Variants of a minibinder against an AraC effector-binding domain

The starting design is a helical minibinder of 82 residues that takes up no well-defined position on its target, an AraC effector-binding domain-containing protein from Nocardioides. All structures and judgments of binding here are computational predictions, untested by experiment.

Target sequence, possibly one domain of the protein: MEHEITVVDLTEQPTAVVRDRAAPETISDVLGRSFGSVARAAAGQGRQITGPPFARYHTMDASGWELEAGFPVDAPVVADGPVEPSTLPACRAARLVHVGPYDTVGGKAWNEASAWLSEHGYAATEAPWESYLDEPDVERPRTVILMPFA

Starting binder sequence: SKALEKLVKKLDDDKLAEFSLLVLLGYALAYNRAKRDGDEERAKEVLEETDKVVKVFRKEFKKHGMSEEFEENAKEGLGLMD

The predicted pose of the binder on its target:
């Protein structure tokens, strides 16, 4: 196992997000636009961003991904154009930190998290998300993966 | 499906691997939701779609010389079904 996987108990967190659809060829652009829009809206409403940007994948099928992308915030935003209030769930989750280029996350980190759940007899229960701990231009960026399970 | 076949042809090895895993995870989540809701007909539909998608990905991974990687990914992703 290349990554250390831990089990965490998470509390519900308010977030500000943009909901969108994406495909592998569009995801980077979708996330960049969404993070920009959310950050501007949160600042305009005086909300404090309380954690790293994240992408949460609600539907992942052959036609693409339905996702929400944004930031955790200290209090719910008021809906503002594409920016809406949302939450990250209270849940038990597998947590894994991937260090490396973003294009290596899906082929290694997600596979390791999925394998860990399968090996332990756990079922995937809720839409998972990934949080980006570093700026895009950092040499060895960190990505946290959170996969809710039962 | 024809849309999936068109999309996967555009993907390099790393994106193909990433996309396939996320799609299989998505089907596992949909299946588990249907089962929690007691919707056996929907659960059956999800399994049938999963089988079709697995066939498309297996074919594409083979073209990339990645058959072993695909079978490991499919086993892990489908193993997340309750």
């Amino acid at each position: 196992m290349e990554h250390e996987i831990t089990v965490v108990d998470l509390t519900e967190q308010p977030t500000a997000v943009v909901r969108d659809r994406a495909a592998p060829e569009t995801i980077s652009d979708v996330l960049g636009r969404s993070f920009g829009s959310v950050a501007r809206a949160a600042a305009g409403q005086g909300r404090q961003i309380t954690g790293p940007p994240f992408a949460r994948y609600h539907t992942m099928d052959a036609s693409g991904w339905e996702l929400e992308a944004g930031f955790p915030v200290d209090a719910p935003v008021v809906a503002d154009g594409p920016v809406e209030p949302s939450t990250l769930p209270a849940c038990r989750a597998a947590r894994l930190v991937h260090v490396g280029p973003y294009d290596t996350v899906g082929g290694k980190a997600w596979n390791e998290a999925s394998a860990w759940l399968s090996e332990h007899g756990y079922a995937a229960t809720e839409a998972p998300w990934e949080s980006y701990l570093d700026e895009p231009d950092v040499e060895r960026p960190r990505t946290v993966i959170l996969m809710p399970f039962a | 499906s024809k849309a999936l076949e068109k999309l996967v042809k555009k993907l390099d090895d790393d994106k193909l691997a990433e996309f396939s895993l996320l799609v299989l995870l998505g089907y596992a989540l949909a299946y588990n939701r249907a089962k929690r809701d007691g919707d056996e007909e929907r659960a059956k539909e999800v399994l049938e779609e999963t089988d079709k998608v697995v066939k498309v990905f297996r074919k594409e991974f083979k073209k990339h010389g990645m058959s072993e990687e695909f079978e490991e990914n499919a086993k892990e992703g489908l193993g997340l079904m309750d």

Each variant is made from and compared with the baseline, the best design so far. Mutations are always in the binder.

The first variant combines Leu11 to Ala, Phe19 to Asp and Asp82 to Pro, and ranks worse. It removes hydrophobic side chains from a loop and helix 2 and alters the last residue. Neither design is placed reliably, so contacts cannot explain the result.

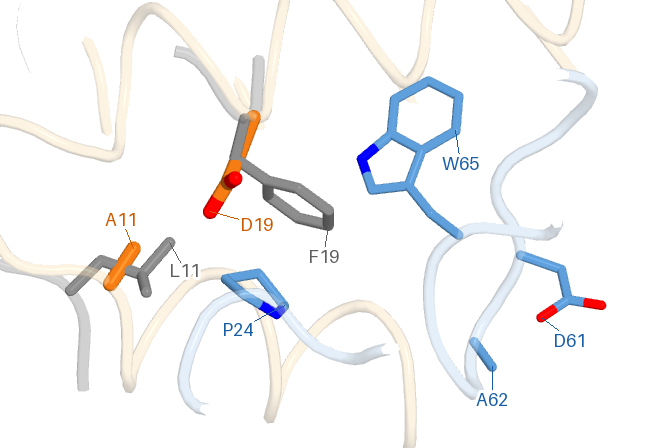
Phe19 to Asp and Leu11 to Ala, with old side chains in gray, new ones in orange, and target Pro24, Asp61, Ala62 and Trp65 in blue. Here and below, any dashes link polar atoms that lie close in one sampled model; only those that persist from model to model count as bonds in the text.

Glu18 to Asn, in helix 2, ranks far better and becomes the baseline. The binder now has a defined position, with Asn18 hydrogen-bonding to the backbone of target Asp103 and Gly107 and resting against Thr104. A short, neutral amide probably suits this site better than a negative charge beside Asp103.

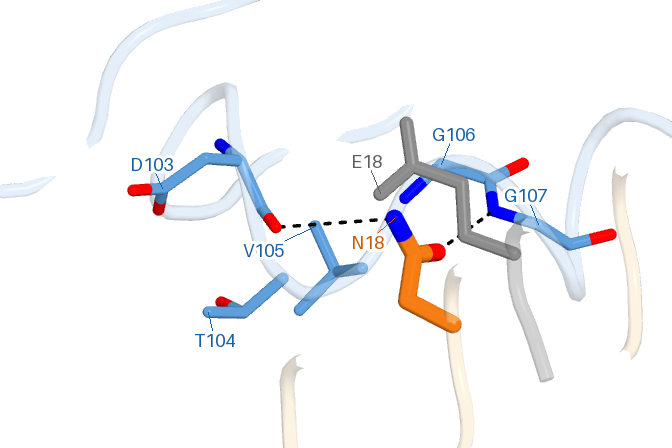
Glu18 to Asn beside target residues Asp103 through Gly107.

Together, Leu22 to Lys, Glu76 to Asn and Asp82 to Arg make the design far more likely to bind, by the model, and are carried forward. In helix 2, Lys22 retains leucine's contacts with target Met60, Trp65 and Trp110, leaves Gly107 and adds a salt bridge to Glu130. Its hydrocarbon stem and charged tip appear to suit this mixed site. In helix 4, Asn76 hydrogen-bonds to target Asn111, which glutamate only lay against, and meets Ser114 and Ala115. Arg82 reaches target Gly121 and Ala123, whereas aspartate had no lasting partner. The binder also shifts, and no single mutation can be credited.

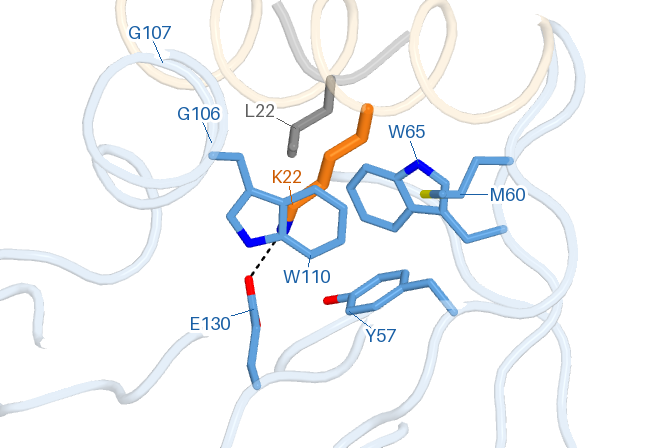
Lys replacing Leu22 among target Met60, Trp65, Trp110 and Glu130.

Leu29 to His ranks worse. The helix 2 leucine lies across target Ala124, Thr125 and Glu126, while histidine retains only Ala124. A rigid, polar ring may follow this loop less closely.

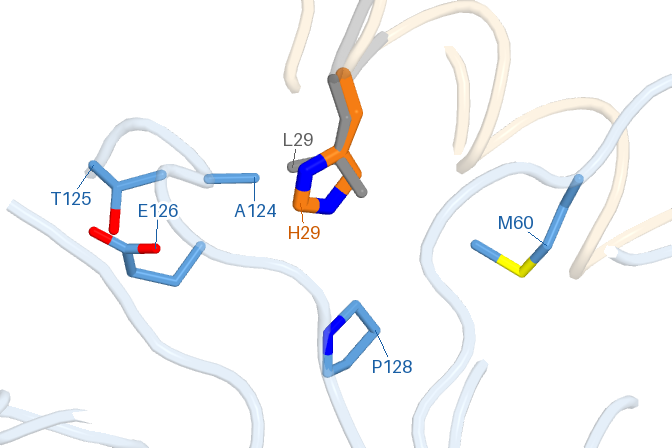
Leu29 to His near target Ala124, Thr125 and Glu126.

With Leu4 to Lys and Gly79 to Leu, the design is far less likely to bind, by the model. Position 4, in helix 1, still touches target Ala62, and position 79, in helix 4, still grazes target Ser118. Nearby, binder Leu80 and Arg82 lose target Ala124 and Gly121, respectively. Bulk at 79 may displace the binder's tail, though the lysine could also contribute.

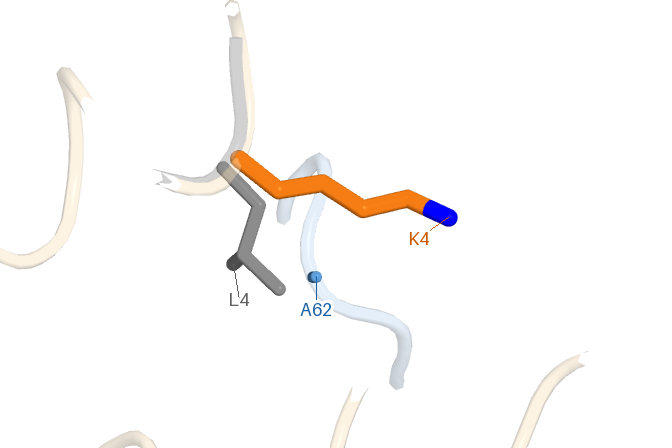
Leu4 to Lys beside target Ala62.

Pairing Asn76 to Leu with Gly79 to Thr ranks far worse. Leu76 keeps target Ala115 but loses Ser114 and the hydrogen bond to Asn111, which its side chain cannot form. Thr79 only brushes target Ser118, and binder Leu80 again loses target Ala124. Either the missing amide or the replaced glycine could be responsible.

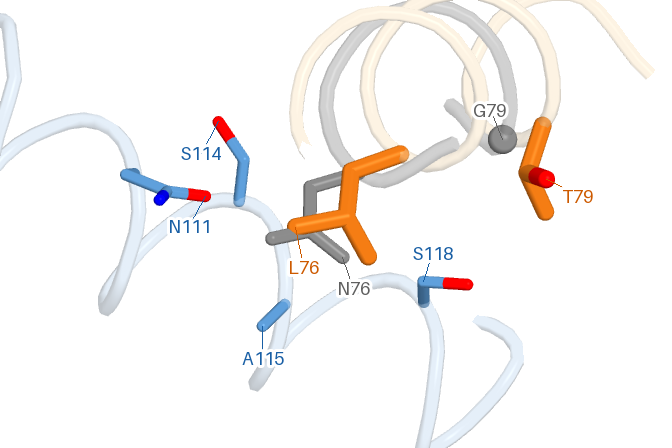
Asn76 to Leu and Gly79 to Thr along target Asn111, Ser114, Ala115 and Ser118.

Ala17 to Pro ranks far worse. Both residues merely skim target Gly107, but proline lacks the backbone hydrogen that helices rely on and probably distorts helix 2. Binder Asp14 loses its packing against target Asp103 and Thr104 while its charge sits near that of Asp103, and binder Leu25 leaves target Met147.

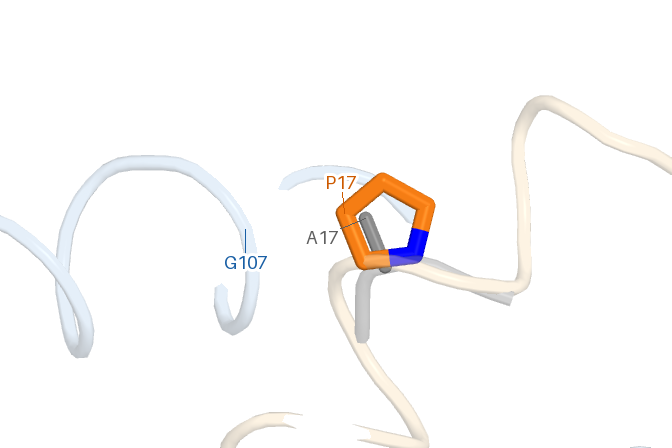
Ala17 to Pro opposite target Gly107.

A variant carrying Asn18 to Val, Leu21 to Pro and Tyr27 to Phe is far less likely to bind, by the model. Val18 touches target Asp103 but lacks the baseline's hydrogen bond, now made to the Gly106 backbone. Pro21 exchanges target Gly106, Trp110 and Asn111 for Gly107, and Phe27 parts from target Asp61. The lost bond and a proline within helix 2 are both plausible causes.

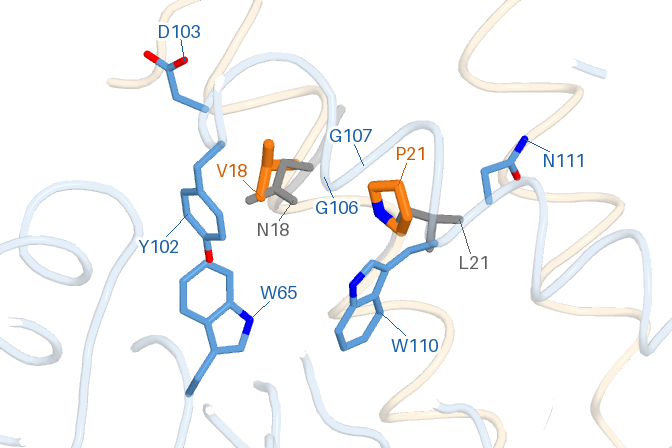
Asn18 to Val and Leu21 to Pro near target Asp103, Gly106, Trp110 and Asn111.

Leu25 to Tyr ranks better and joins the baseline. This helix 2 position keeps target Trp110 and Met147, gives up Met60 and gains Ala124 and Pro128, suggesting that the larger ring fills this hydrophobic patch more fully. Binder Arg33 also gains a hydrogen bond to the backbone of target His58.

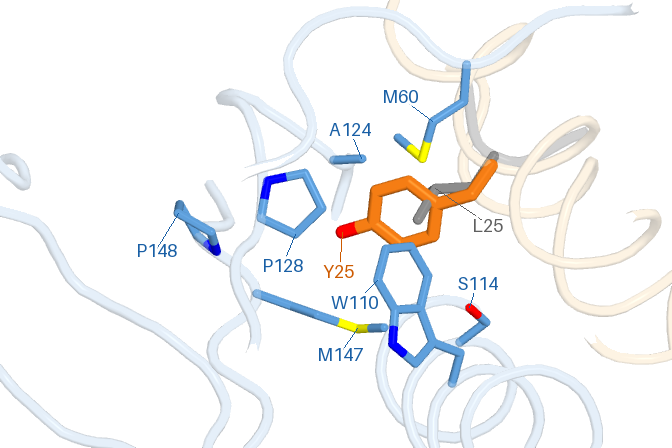
Leu25 to Tyr among target Trp110, Ala124, Pro128 and Met147.

Changing Asn18 to Val, Tyr27 to His and Arg36 to Ser makes binding less likely, by the model. These helix 2 positions lose their hydrogen bonds to the target backbone at Gly106, Ala62 and Thr125, respectively. Val18 still touches target Gly106 and His27 target Asp61, but Ser36 seems too short to reach. The remaining packing apparently cannot compensate, although the individual costs are unresolved.

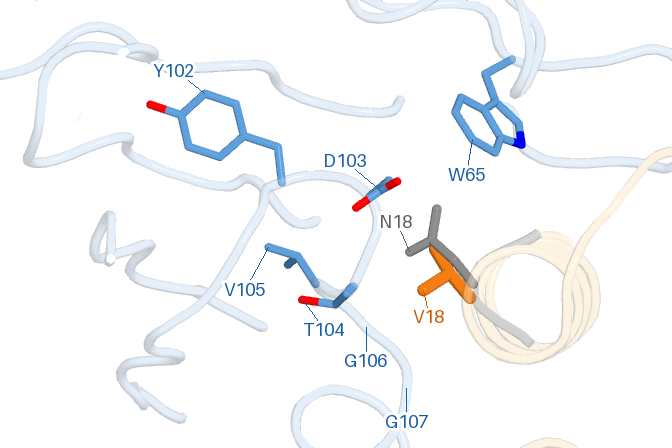
Asn18 to Val beside target Asp103 and Gly106.

The combination of Lys15 to Phe, Gly26 to Tyr and Tyr27 to Leu, all in helix 2, ranks far worse. Phe15 trades a salt bridge with target Asp103 for contact with Pro24, and Leu27 loses target Asp61 and Ala62. Where glycine scarcely met target Met60, Tyr26 presses against Tyr57 through Met60, Trp110 and Pro128, and hydrogen-bonds to the Tyr57 backbone. These added contacts may reflect crowding, since binder Leu11 and Asp14 also lose target contacts.

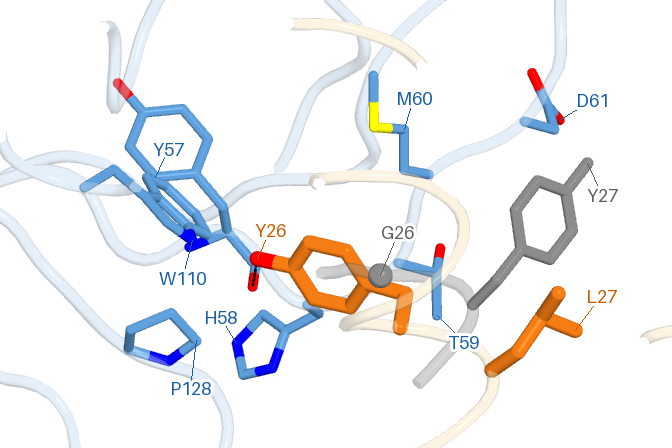
Gly26 to Tyr and Tyr27 to Leu near target Tyr57, Met60, Asp61 and Trp110.

Tyr25 to Phe ranks about the same, so tyrosine stays. Phenylalanine keeps the same partners and adds target Met60, while binder Lys22 gains a hydrogen bond to target Tyr57. The ring therefore seems to matter more than its hydroxyl.

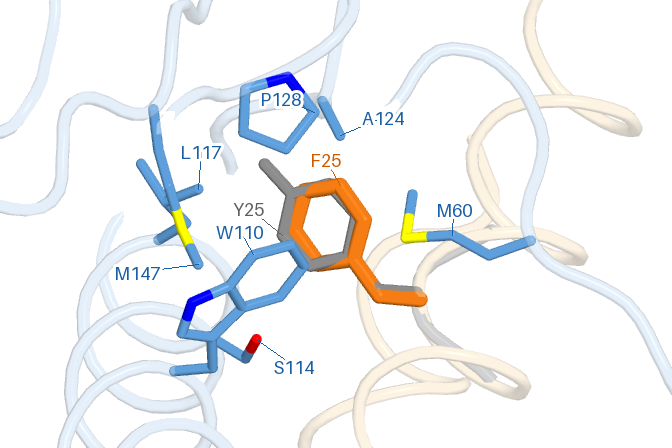
Tyr25 to Phe among target Met60, Trp110, Pro128 and Met147.

Tyr27 to Phe, on its own, leaves the ranking essentially unchanged and is not kept. The ring still rests on target Asp61, so the lost hydrogen bond to the Ala62 backbone appears dispensable.

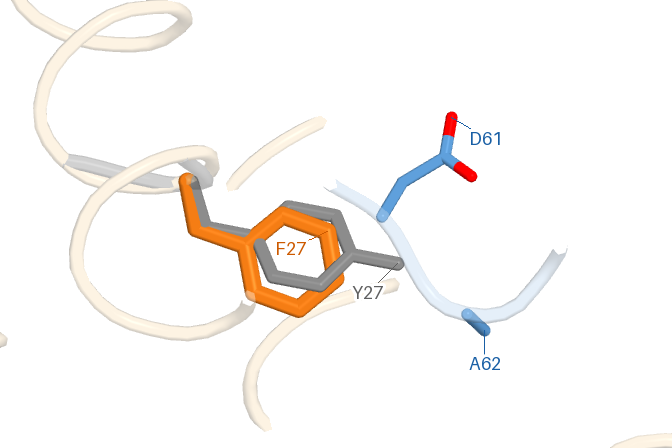
Tyr27 to Phe beside target Asp61 and Ala62.

With Glu72 to Asp, in helix 4, the design is about as likely to bind, by the model, and glutamate stays. Aspartate hydrogen-bonds to target Asn111, which glutamate hardly touches, but this may simply replace a bond to water.

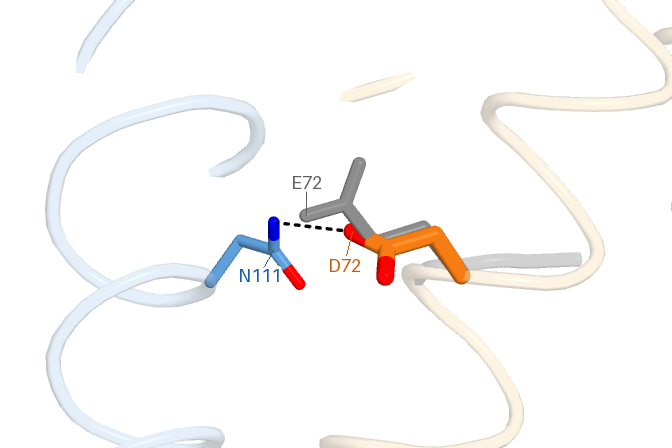
Glu72 to Asp beside target Asn111.

Leu21 to Val with Asn73 to Leu ranks better, and both are retained. The smaller Val21 keeps target Gly106, Trp110 and Asn111. Leu73, in helix 4, gives up a hydrogen bond to target Asn111 and only grazes it. Binder Asn18, Arg33 and Leu80 also lose contacts with target Asp103, His58 and Ser118, respectively. The contacts do not explain the improvement.

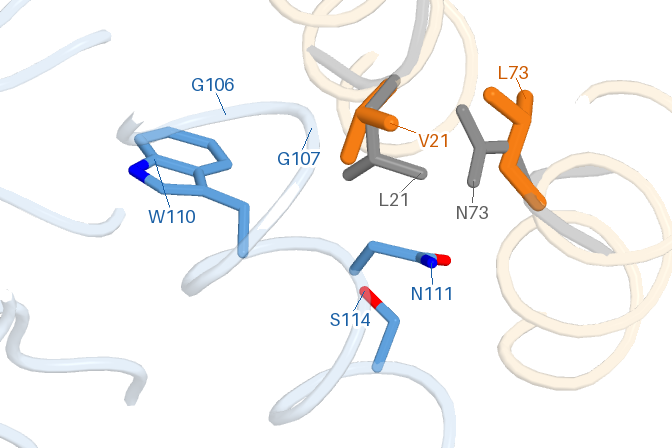
Leu21 to Val and Asn73 to Leu near target Gly106, Trp110 and Asn111.

Lys15 to His with Ala17 to Ser ranks worse. His15 hydrogen-bonds to target Asp103 and touches Thr104, but the salt bridge is gone, and Ser17 loses alanine's glancing contact with target Gly107. Binder Asn18 also loses its bond to target Gly106. A mostly neutral histidine probably complements aspartate less well, and serine may weaken the helix.

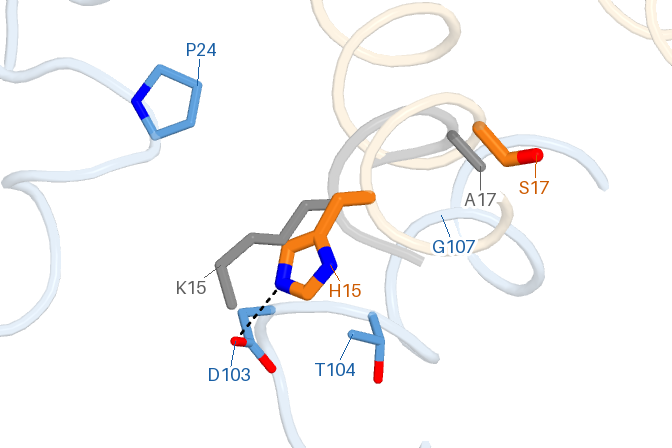
Lys15 to His and Ala17 to Ser near target Asp103, Thr104 and Gly107.

The best design carries Glu18 to Asn, Leu21 to Val, Leu22 to Lys, Leu25 to Tyr, Asn73 to Leu, Glu76 to Asn and Asp82 to Arg. It ranks far better than the start and has a confidently predicted interface.

Final binder sequence: SKALEKLVKKLDDDKLANFSVKVLYGYALAYNRAKRDGDEERAKEVLEETDKVVKVFRKEFKKHGMSEEFEELAKNGLGLMR

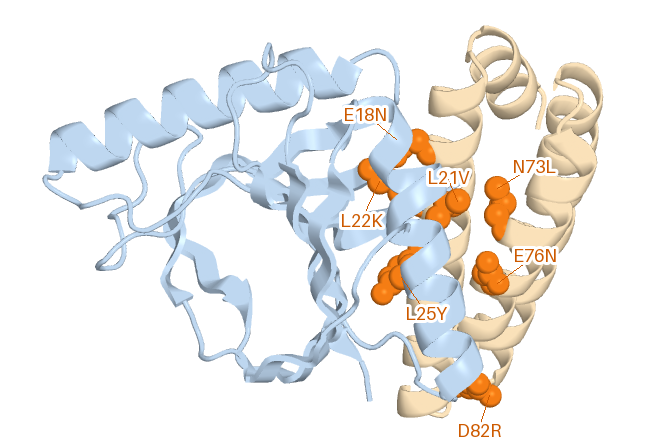
The final complex, with the target in pale blue, the binder in pale orange and side chains that differ from the start as orange spheres.

Against this target, the predictions favor an interface carried mainly by binder helix 2. The clearest preferences, from single mutations, are a small amide at 18 for the target backbone around Gly106, an aromatic ring at 25 against target Trp110, Pro128 and Met147, and leucine over histidine at 29. Combined mutations suggest lysines at 15 and 22 for target Asp103 and Glu130, valine at 21 with leucine at 73, asparagine at 76 for target Asn111, and arginine at 82. The predictions argue against glutamate at 18 and proline within helix 2 and, less certainly, against replacing the glycines at 26 and 79 with bulkier residues.